Q: What are the target and the starting binder?

A: The target is an AraC effector-binding domain-containing protein from Bacillota: MNVPFRIEQRESFRVIGYCLHTTNKRKKGRKEIPLLWNEFKEKDFQSTLMPMMNQEPFGLFGISVYNTYEDDSHKFDYYIAVSSHMTIDNELDSYIVPAMTWAVFPCTIETIGKTEVQAITKWLPKSRYKPLNSGYITGRMKSGAPDIQYYGQDGIVEIWIGVTEK

The starting design is an 85-residue minibinder: MTIDEFLDEIETLVQNVYELIYEVDDDDDQEKLKELLRAVLEFKEEIEDDFDENEDDDEEPSDDDVKKLRKLRRDFEELVEKIYK

Co-folded model of the target and the binder:
């Protein structure tokens, strides 16, 4: 009975960072999100964000935010961001991550995709939890719960999935 | 039917299978639903790959694609009947 995840209750927190407006239609998000990460690395945007990281949870976040567009449930916003209460200029965007029960799945950079699929199709169905959002499996957003990739200190990589009890 | 409309129909099936996985308690039923989910997701990926490079809204699925979706839909309906009989 190996359960490769833990449950964490967290209060809401504010993130600031770079926001991409994209869609799950015809794999556009799958193309655009890696391009955003490449730009983030090539232009050293991490050097802009790291000084702004001033509140828990500390680290770098990739966040898919769903149900922000009334006209199309395939549209979503993707953030590369840090937790911060700092005032931002026009080049950055902010988002309030809602208070949530998180299923947290430790992984590595190389296993993020596999872990996301296994979490939804293998591990959570056997648990007493169900995910609040199915968007990256179905291409449609059923709730406003975000999906998170967390990059913490000391090489920590985690996937956070908002859940509720079955 | 357009390819976008076809993809919407595939997504509806994915959603229905996915949600049922979380409603069933029987391990055997859940495993069969997971196998079906994988098949429908693989089909969605194939369709997305075939039409991803084209931004042409007039594209339509082939007759073989439509038949495959109908088969997957029937597979789901049969599983639902067995689960809730």
């Amino acid at each position: 009975m190996n359960v490769p995840f833990r449950i964490e209750q967290r209060e809401s927190f504010r993130v600031i960072g770079y926001c991409l407006h994209t869609t799950n239609k015809r794999k556009k998000g799958r193309k655009e999100i890696p391009l955003l990460w490449n730009e983030f690395k090539e232009k050293d945007f991490q050097s802009t964000l790291m000084p702004m990281m001033n509140q828990e949870p500390f680290g770098l976040f990739g966040i898919s935010v769903y149900n922000t567009y009334e006209d199309d449930s395939h549209k979503f916003d993707y953030y590369i961001a840090v937790s911060s209460h700092m005032t931002i200029d026009n080049e950055l965007d902010s988002y309030i991550v809602p208070a949530m029960t998180w299923a947290v799945f430790p992984c590595t950079i190389e296993t993020i995709g596999k872990t996301e699929v296994q979490a939804i199709t293998k591990w959570l169905p056997k648990s007493r939890y169900k995910p609040l959002n199915s968007g990256y499996i179905t291409g449609r957003m059923k709730s406003g719960a975000p999906d998170i990739q967390y990059y913490g200190q000391d090489g920590i990589v985690e996937i956070w999935i908002g859940v509720t009890e079955k | 039917m357009t390819i976008d409309e076809f993809l919407d129909e595939i997504e509806t099936l994915v959603q229905n299978v996915y949600e049922l996985i979380y409603e069933v308690d029987d391990d055997d039923d859940q495993e069969k639903l997971k196998e079906l989910l994988r098949a429908v997701l693989e089909f969605k990926e194939e369709i997305e790959d075939d039409f991803d490079e084209n931004e042409d809204d007039d594209e339509e699925p082939s007759d073989d694609d439509v038949k495959k979706l109908r088969k997957l839909r029937r597979d789901f309906e049969e599983l639902v009947e067995k689960i809730y009989k």

Q: Where do they meet?

A: The binder's first helix lies along the target's Ile120, Pro125, Ile137, Thr138 and Arg140. Its second helix and the following loop bring acidic side chains to the target's Arg26, Lys27, Arg30 and Lys31. All structures and binding effects here are computed, not measured. Each trial mutates the incumbent, the best binder so far, and is compared with it.

Q: What do Glu19 to Asp, Tyr22 to Phe and Lys44 to Arg do together?

A: They are predicted to be tolerated, without gain, so the starting design stays. Phe22 keeps its packing around the target's Leu124, Pro125 and Pro131 but, lacking a hydroxyl, loses the hydrogen bond to the Ile120 backbone. Asp19 gains a salt bridge with the target's Lys142. Arg44 adds a hydrogen bond to the target's Ile137 backbone but sits near its positive Arg30. Gains and losses may cancel.

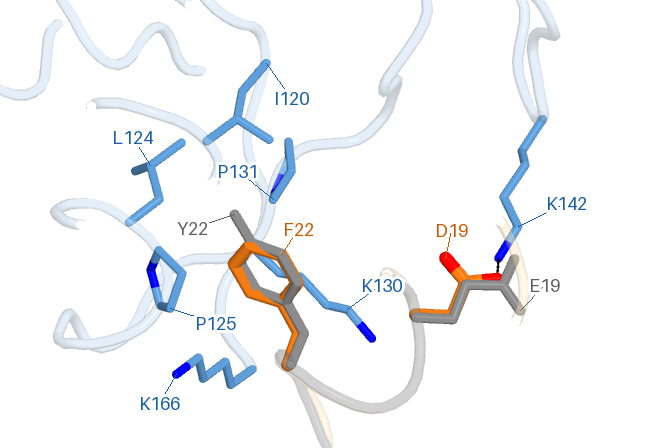
Tyr22 to Phe and Glu19 to Asp near the target's Ile120, Pro125 and Lys142, with old side chains gray, new ones orange and target residues blue. Throughout, dashed lines are the polar contacts of just the one model drawn; a bond that most other predictions lack is treated as absent in the text.

Q: What about Tyr18 to Leu, in the first helix?

A: Predicted affinity increases, and this becomes the incumbent. Tyr18 lies against the target's Ile120 and Ser134, whereas leucine contacts Ile120 and Ile137. A smaller, nonpolar side chain probably suits these isoleucines better, even though the binder's Gln15 loses its hydrogen bond to the target's Ser134.

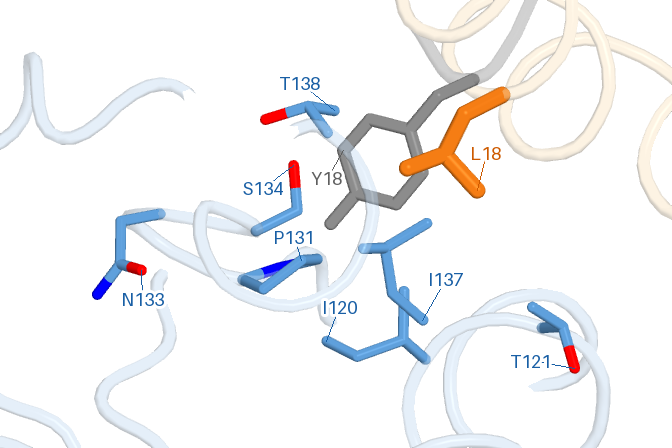
Tyr18 to Leu beside the target's Ile120, Ser134 and Ile137.

Q: And Val14 to Gln, Ile21 to Val and Tyr22 to Ile?

A: The variant scores far below the incumbent, with no reliable placement on the target. In the incumbent, Val14 touches the target's Ile137 and Thr138, Ile21 rests on its Pro125, and Tyr22 spreads across its Leu124 to Pro131 region. Adding polarity while shrinking that nonpolar surface plausibly undermines the first helix's fit.

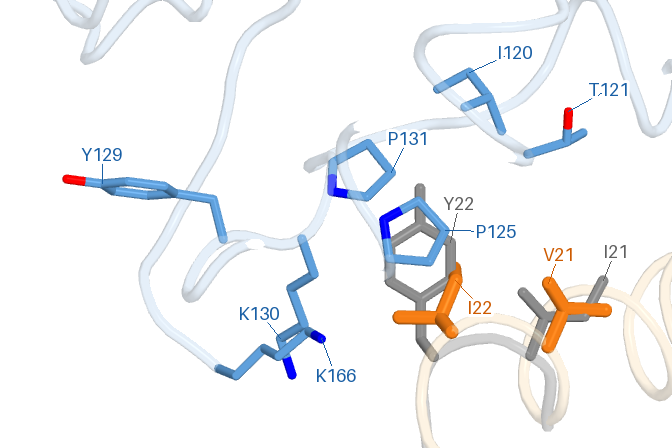
Tyr22 to Ile and Ile21 to Val, laid onto the earlier pose near the target's Ile120, Pro125 and Pro131.

Q: How do Asp4 to Glu, Phe51 to Met and Glu53 to Asp fare?

A: They are strongly disfavored by the calculation, which finds no dependable complex. All three positions border the target's Arg26: Asp4 forms a salt bridge, Phe51 makes a backbone hydrogen bond and Glu53 only grazes it. The charges are preserved, and these contacts do not explain so large a loss.

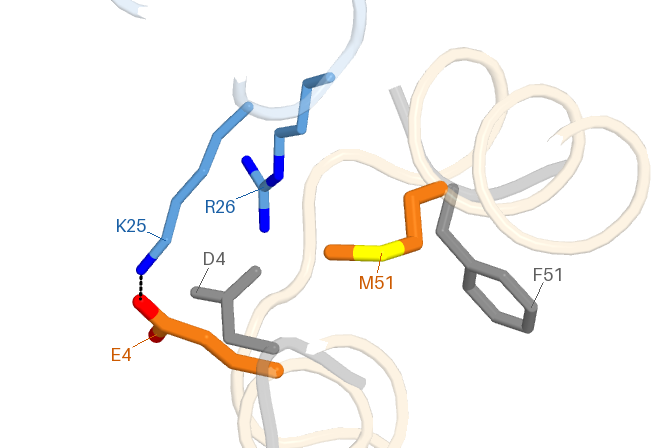
Asp4 to Glu and Phe51 to Met by the target's Lys25 and Arg26.

Q: What follows from Gln15 to Glu, Glu48 to Ala and Phe51 to Trp?

A: The modelled interface deteriorates sharply, leaving the binder's position uncertain. Gln15 normally touches the target's Thr138 and hydrogen-bonds to its Arg140. Alanine at 48 cannot keep the salt bridge to the target's Arg30, and tryptophan adds bulk to the binder's loop. Any of these changes could contribute.

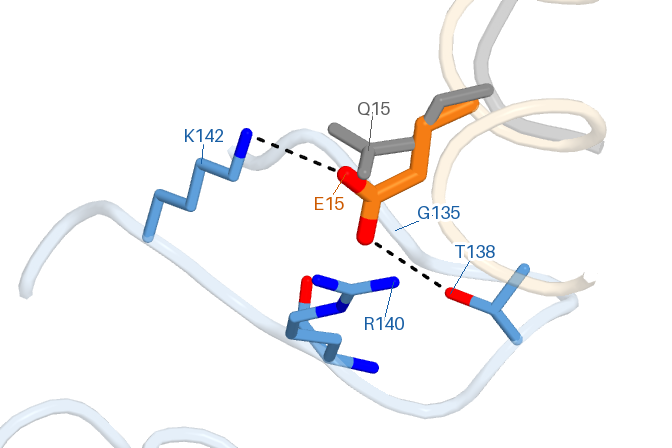
Gln15 to Glu near the target's Thr138, Arg140 and Lys142.

Q: And Asp4 to Ser, Gln15 to Arg and Leu41 to Phe?

A: This combination is predicted to be very damaging, and no convincing arrangement emerges. Serine gives up the charge that pairs with the target's Arg26, and Arg15 would put a positive charge near its Arg140. Phenylalanine may also crowd the spot where Leu41 meets the target's Ile137.

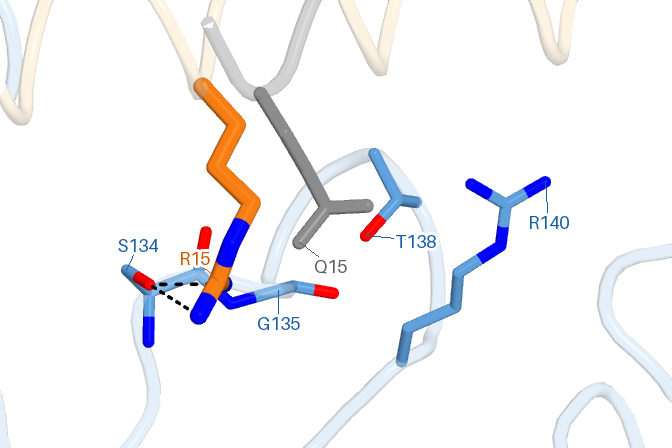
Gln15 to Arg near the target's Ser134, Thr138 and Arg140.

Q: What does Asp52 to Ala do alone?

A: It scores about level with the incumbent and is not kept. This loop residue goes from a backbone hydrogen bond with the target's Arg26 to slight contact with its Arg26 and Lys31. The aspartate appears dispensable in this design.

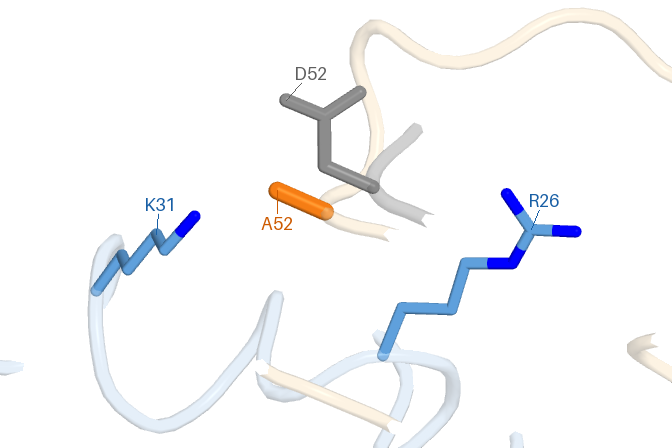
Asp52 to Ala beside the target's Arg26 and Lys31.

Q: What about Tyr22 to Phe, Leu41 to Arg and Glu45 to Asp?

A: Predicted affinity decreases greatly. Arg41 still touches the target's Ile137 but brings a positive charge close to its Arg30. Asp45 keeps the salt bridge to the target's Lys27 and adds one to Arg30, while Phe22 loses contact with the target's Ile120 backbone and Lys166. The binder's Glu11 also lets go of the target's Arg140. Since Phe22 is tolerated in the first trial, Arg41 is the likeliest cause, though it is not isolated.

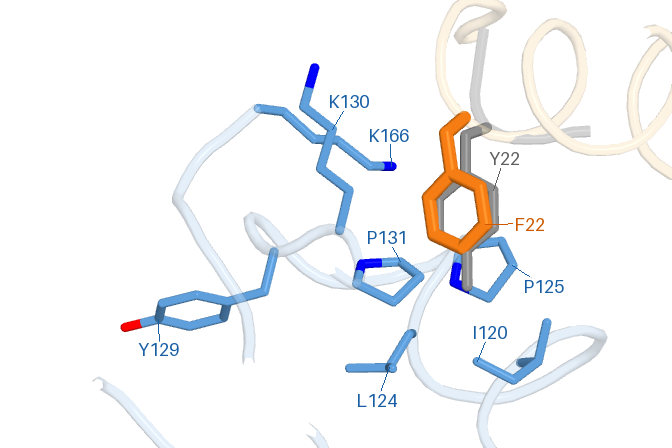
Tyr22 to Phe among the target's Ile120, Leu124, Pro125 and Lys166.

Q: How do Leu37 to Tyr, Glu48 to Val and Glu55 to Lys compare?

A: They score far below the incumbent, without a trustworthy binding position. Tyrosine is bulkier than the leucine resting on the target's Thr121. Valine removes the acid paired with the target's Arg30, and Lys55 reverses a charge near its Arg26. Both crowding and poorer charge matching are plausible.

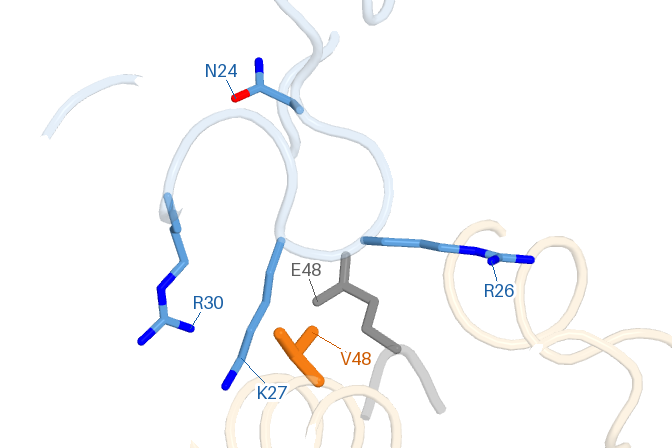
Glu48 to Val near the target's Arg26, Lys27 and Arg30.

Q: And Leu18 to Ile, Glu55 to Ser and Asp57 to His?

A: The calculation strongly disfavors them and cannot place the binder reliably. Isoleucine branches nearer the backbone and may fit the target's Ile120 and Ile137 less well than leucine. The two loop acids only brush the target's Arg26, but removing them could weaken longer-range attraction.

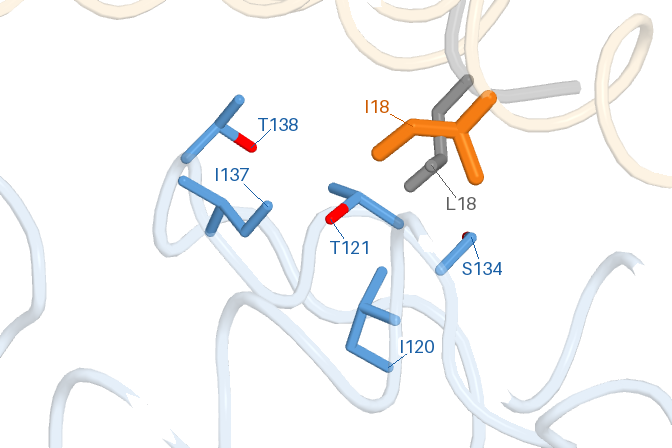
Leu18 to Ile near the target's Ile120, Ile137 and Thr138.

Q: What happens with Asn16 to Asp?

A: Predicted affinity is essentially unchanged, and the incumbent stays. Neither side chain makes lasting contact with the target, so the added charge has no direct partner.

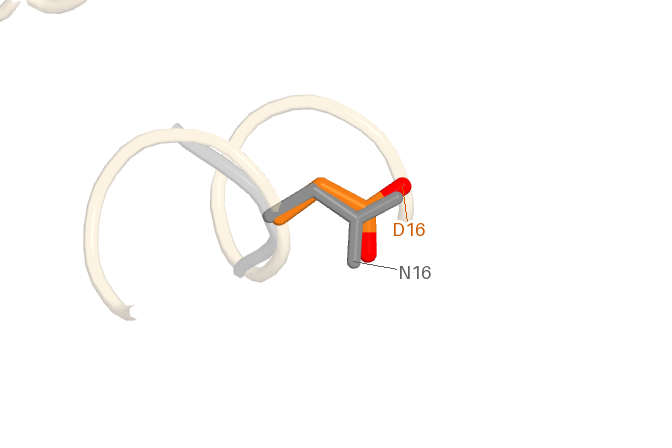
Asn16 to Asp, with no target residue close enough to be drawn.

Q: What about Leu37 to His, Glu48 to Tyr and Glu53 to Asp?

A: The modelled interface deteriorates severely, and no pose is well supported. Histidine puts a polar ring where leucine meets the target's Thr121, and tyrosine cannot replace the salt bridge from Glu48 to the target's Arg30. Both changes are reasonable suspects, while Glu53 is only marginally in contact.

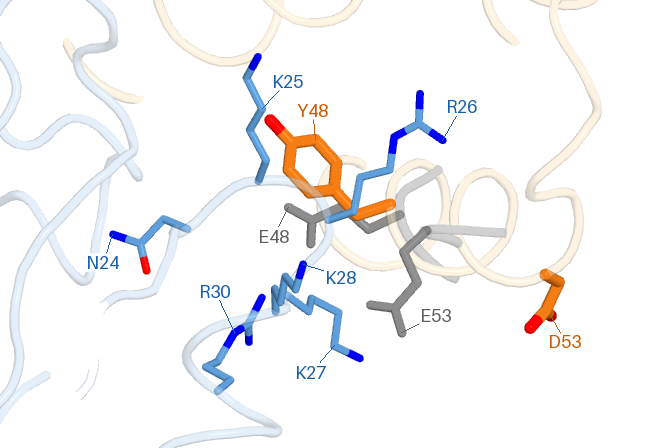
Glu48 to Tyr and Glu53 to Asp, laid onto the earlier pose near the target's Arg26, Lys27, Lys28 and Arg30.

Q: And Leu37 to Arg alone?

A: It is predicted to be highly damaging, again leaving no credible placement. Here one mutation is enough: a long, charged side chain replaces the leucine against the target's Thr121. The position seems to need a compact, nonpolar residue, which also fits the trials containing tyrosine and histidine there.

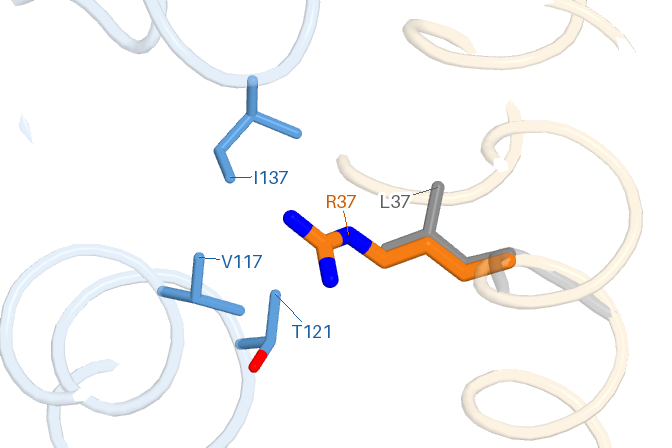
Leu37 to Arg, laid onto the earlier pose beside the target's Val117, Thr121 and Ile137.

Q: What do Glu11 to Ser, Gln15 to Gly and Arg38 to Phe do?

A: The variant scores above the incumbent and replaces it. Arg38 has no persistent partner, whereas Phe38 lies against the target's Val117 and Thr121. Ser11 trades contacts with the target's His74 and Arg140 for a hydrogen bond to its Thr138 backbone. Gly15 loses the hydrogen bond to Arg140 and only skims Thr138. New nonpolar contact and less bulk on the first helix may both help, but their shares cannot be separated.

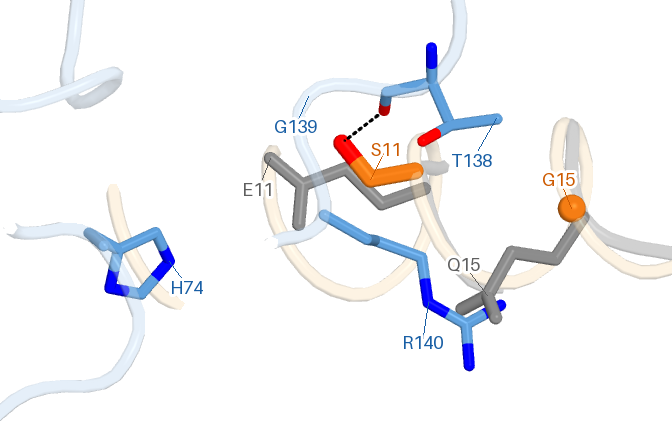
Glu11 to Ser and Gln15 to Gly near the target's His74, Thr138 and Arg140.

Q: How about Val14 to Ala, Lys34 to Val and Lys44 to Arg?

A: The modelled interface improves, and all three carry forward. Ala14 stays against the target's Thr138, which the binder's Leu18 now also reaches. Val34 hardly touches the target but removes a positive charge near its Lys122. Lys44 hydrogen-bonds to the target's Thr138 backbone, and arginine adds a bond to the Ile137 backbone and packing against Thr138. The gain may reflect a closer fit there, although Arg44 also appears in the first trial without a net benefit.

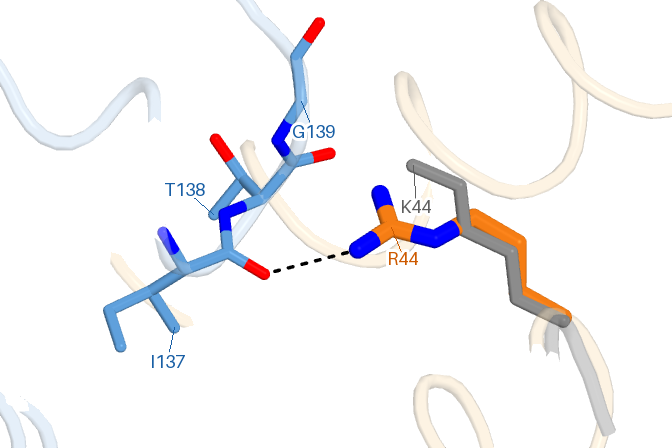
Lys44 to Arg beside the target's Ile137, Thr138 and Gly139.

Q: And Glu19 to Ser, Glu48 to Lys and Asp49 to Gln?

A: Predicted affinity decreases steeply. The binder loses salt bridges from Glu19 to the target's Lys142, from Glu48 to its Arg30 and from Asp49 to its Lys27. Lys48 now faces the like charge of Arg30, and the binder's Asp52 also parts from the target's Lys31. Lost charge complementarity is the likely explanation.

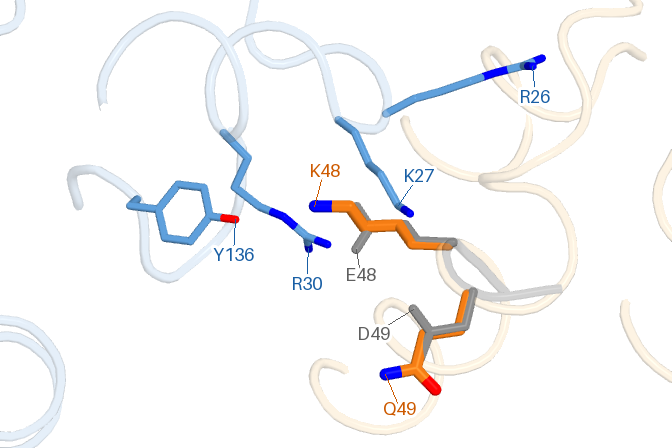
Glu48 to Lys and Asp49 to Gln facing the target's Arg26, Lys27 and Arg30.

Q: What about Phe38 to Leu, Arg44 to Lys and Asp57 to Glu?

A: They are predicted to be tolerated, with no advantage, so the incumbent stands. Leu38 has much less contact with the target's Val117 and Thr121, Lys44 keeps only the hydrogen bond to its Thr138 backbone, and position 57 remains peripheral. New packing by the binder's Glu19, Gln30 and Val34 may compensate. Neither Phe38 nor Arg44 looks indispensable.

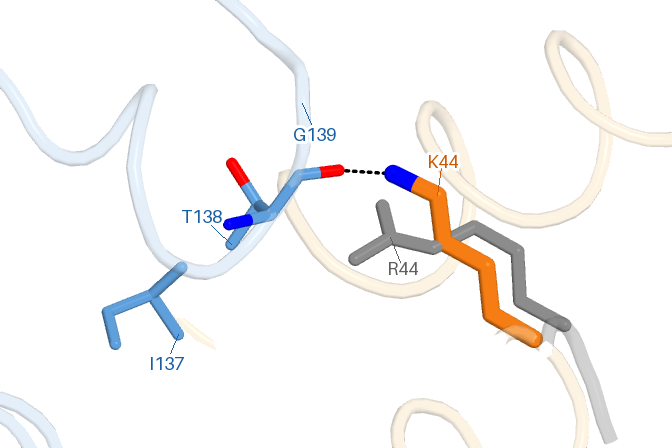
Arg44 to Lys beside the target's Ile137, Thr138 and Gly139.

Q: Which design is best overall?

A: It carries Glu11 to Ser, Val14 to Ala, Gln15 to Gly, Tyr18 to Leu, Lys34 to Val, Arg38 to Phe and Lys44 to Arg. It scores far above the start, with a confidently predicted interface: MTIDEFLDEISTLAGNVLELIYEVDDDDDQEKLVELLFAVLEFREEIEDDFDENEDDDEEPSDDDVKKLRKLRRDFEELVEKIYK

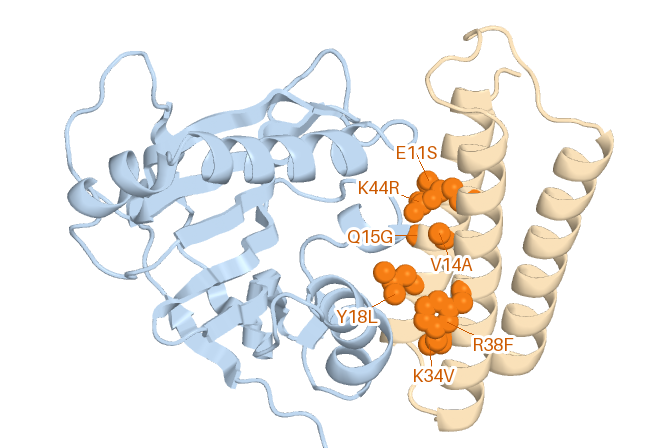
The whole final complex, with the target pale blue, the binder pale orange and side chains that differ from the start as orange spheres.

Q: What does this target want from a binder?

A: The predictions favor a nonpolar center flanked by acids. The binder's Leu18, Ile21, Tyr22, Leu37, Phe38 and Leu41 cover the target surface formed by Val117, Ile120, Thr121, Pro125 and Ile137. Single mutations best support leucine at 18 and 37. An aromatic ring suits 22, while 38 accepts phenylalanine or leucine. Near the target's Thr138, small residues at binder positions 11, 14 and 15 do well in combination, and arginine or lysine at 44 hydrogen-bonds to the target's backbone.

The predictions also favor keeping the binder's acids at 4, 45, 48 and 49 opposite the target's Arg26, Lys27 and Arg30, and at 19 opposite its Lys142. Positions 16 and 52 show some freedom. The clearest thing to avoid is arginine at 37. Combined mutations also warn against arginine at 41, losing the ring at 22 and stripping acids from the second helix, particularly at 48.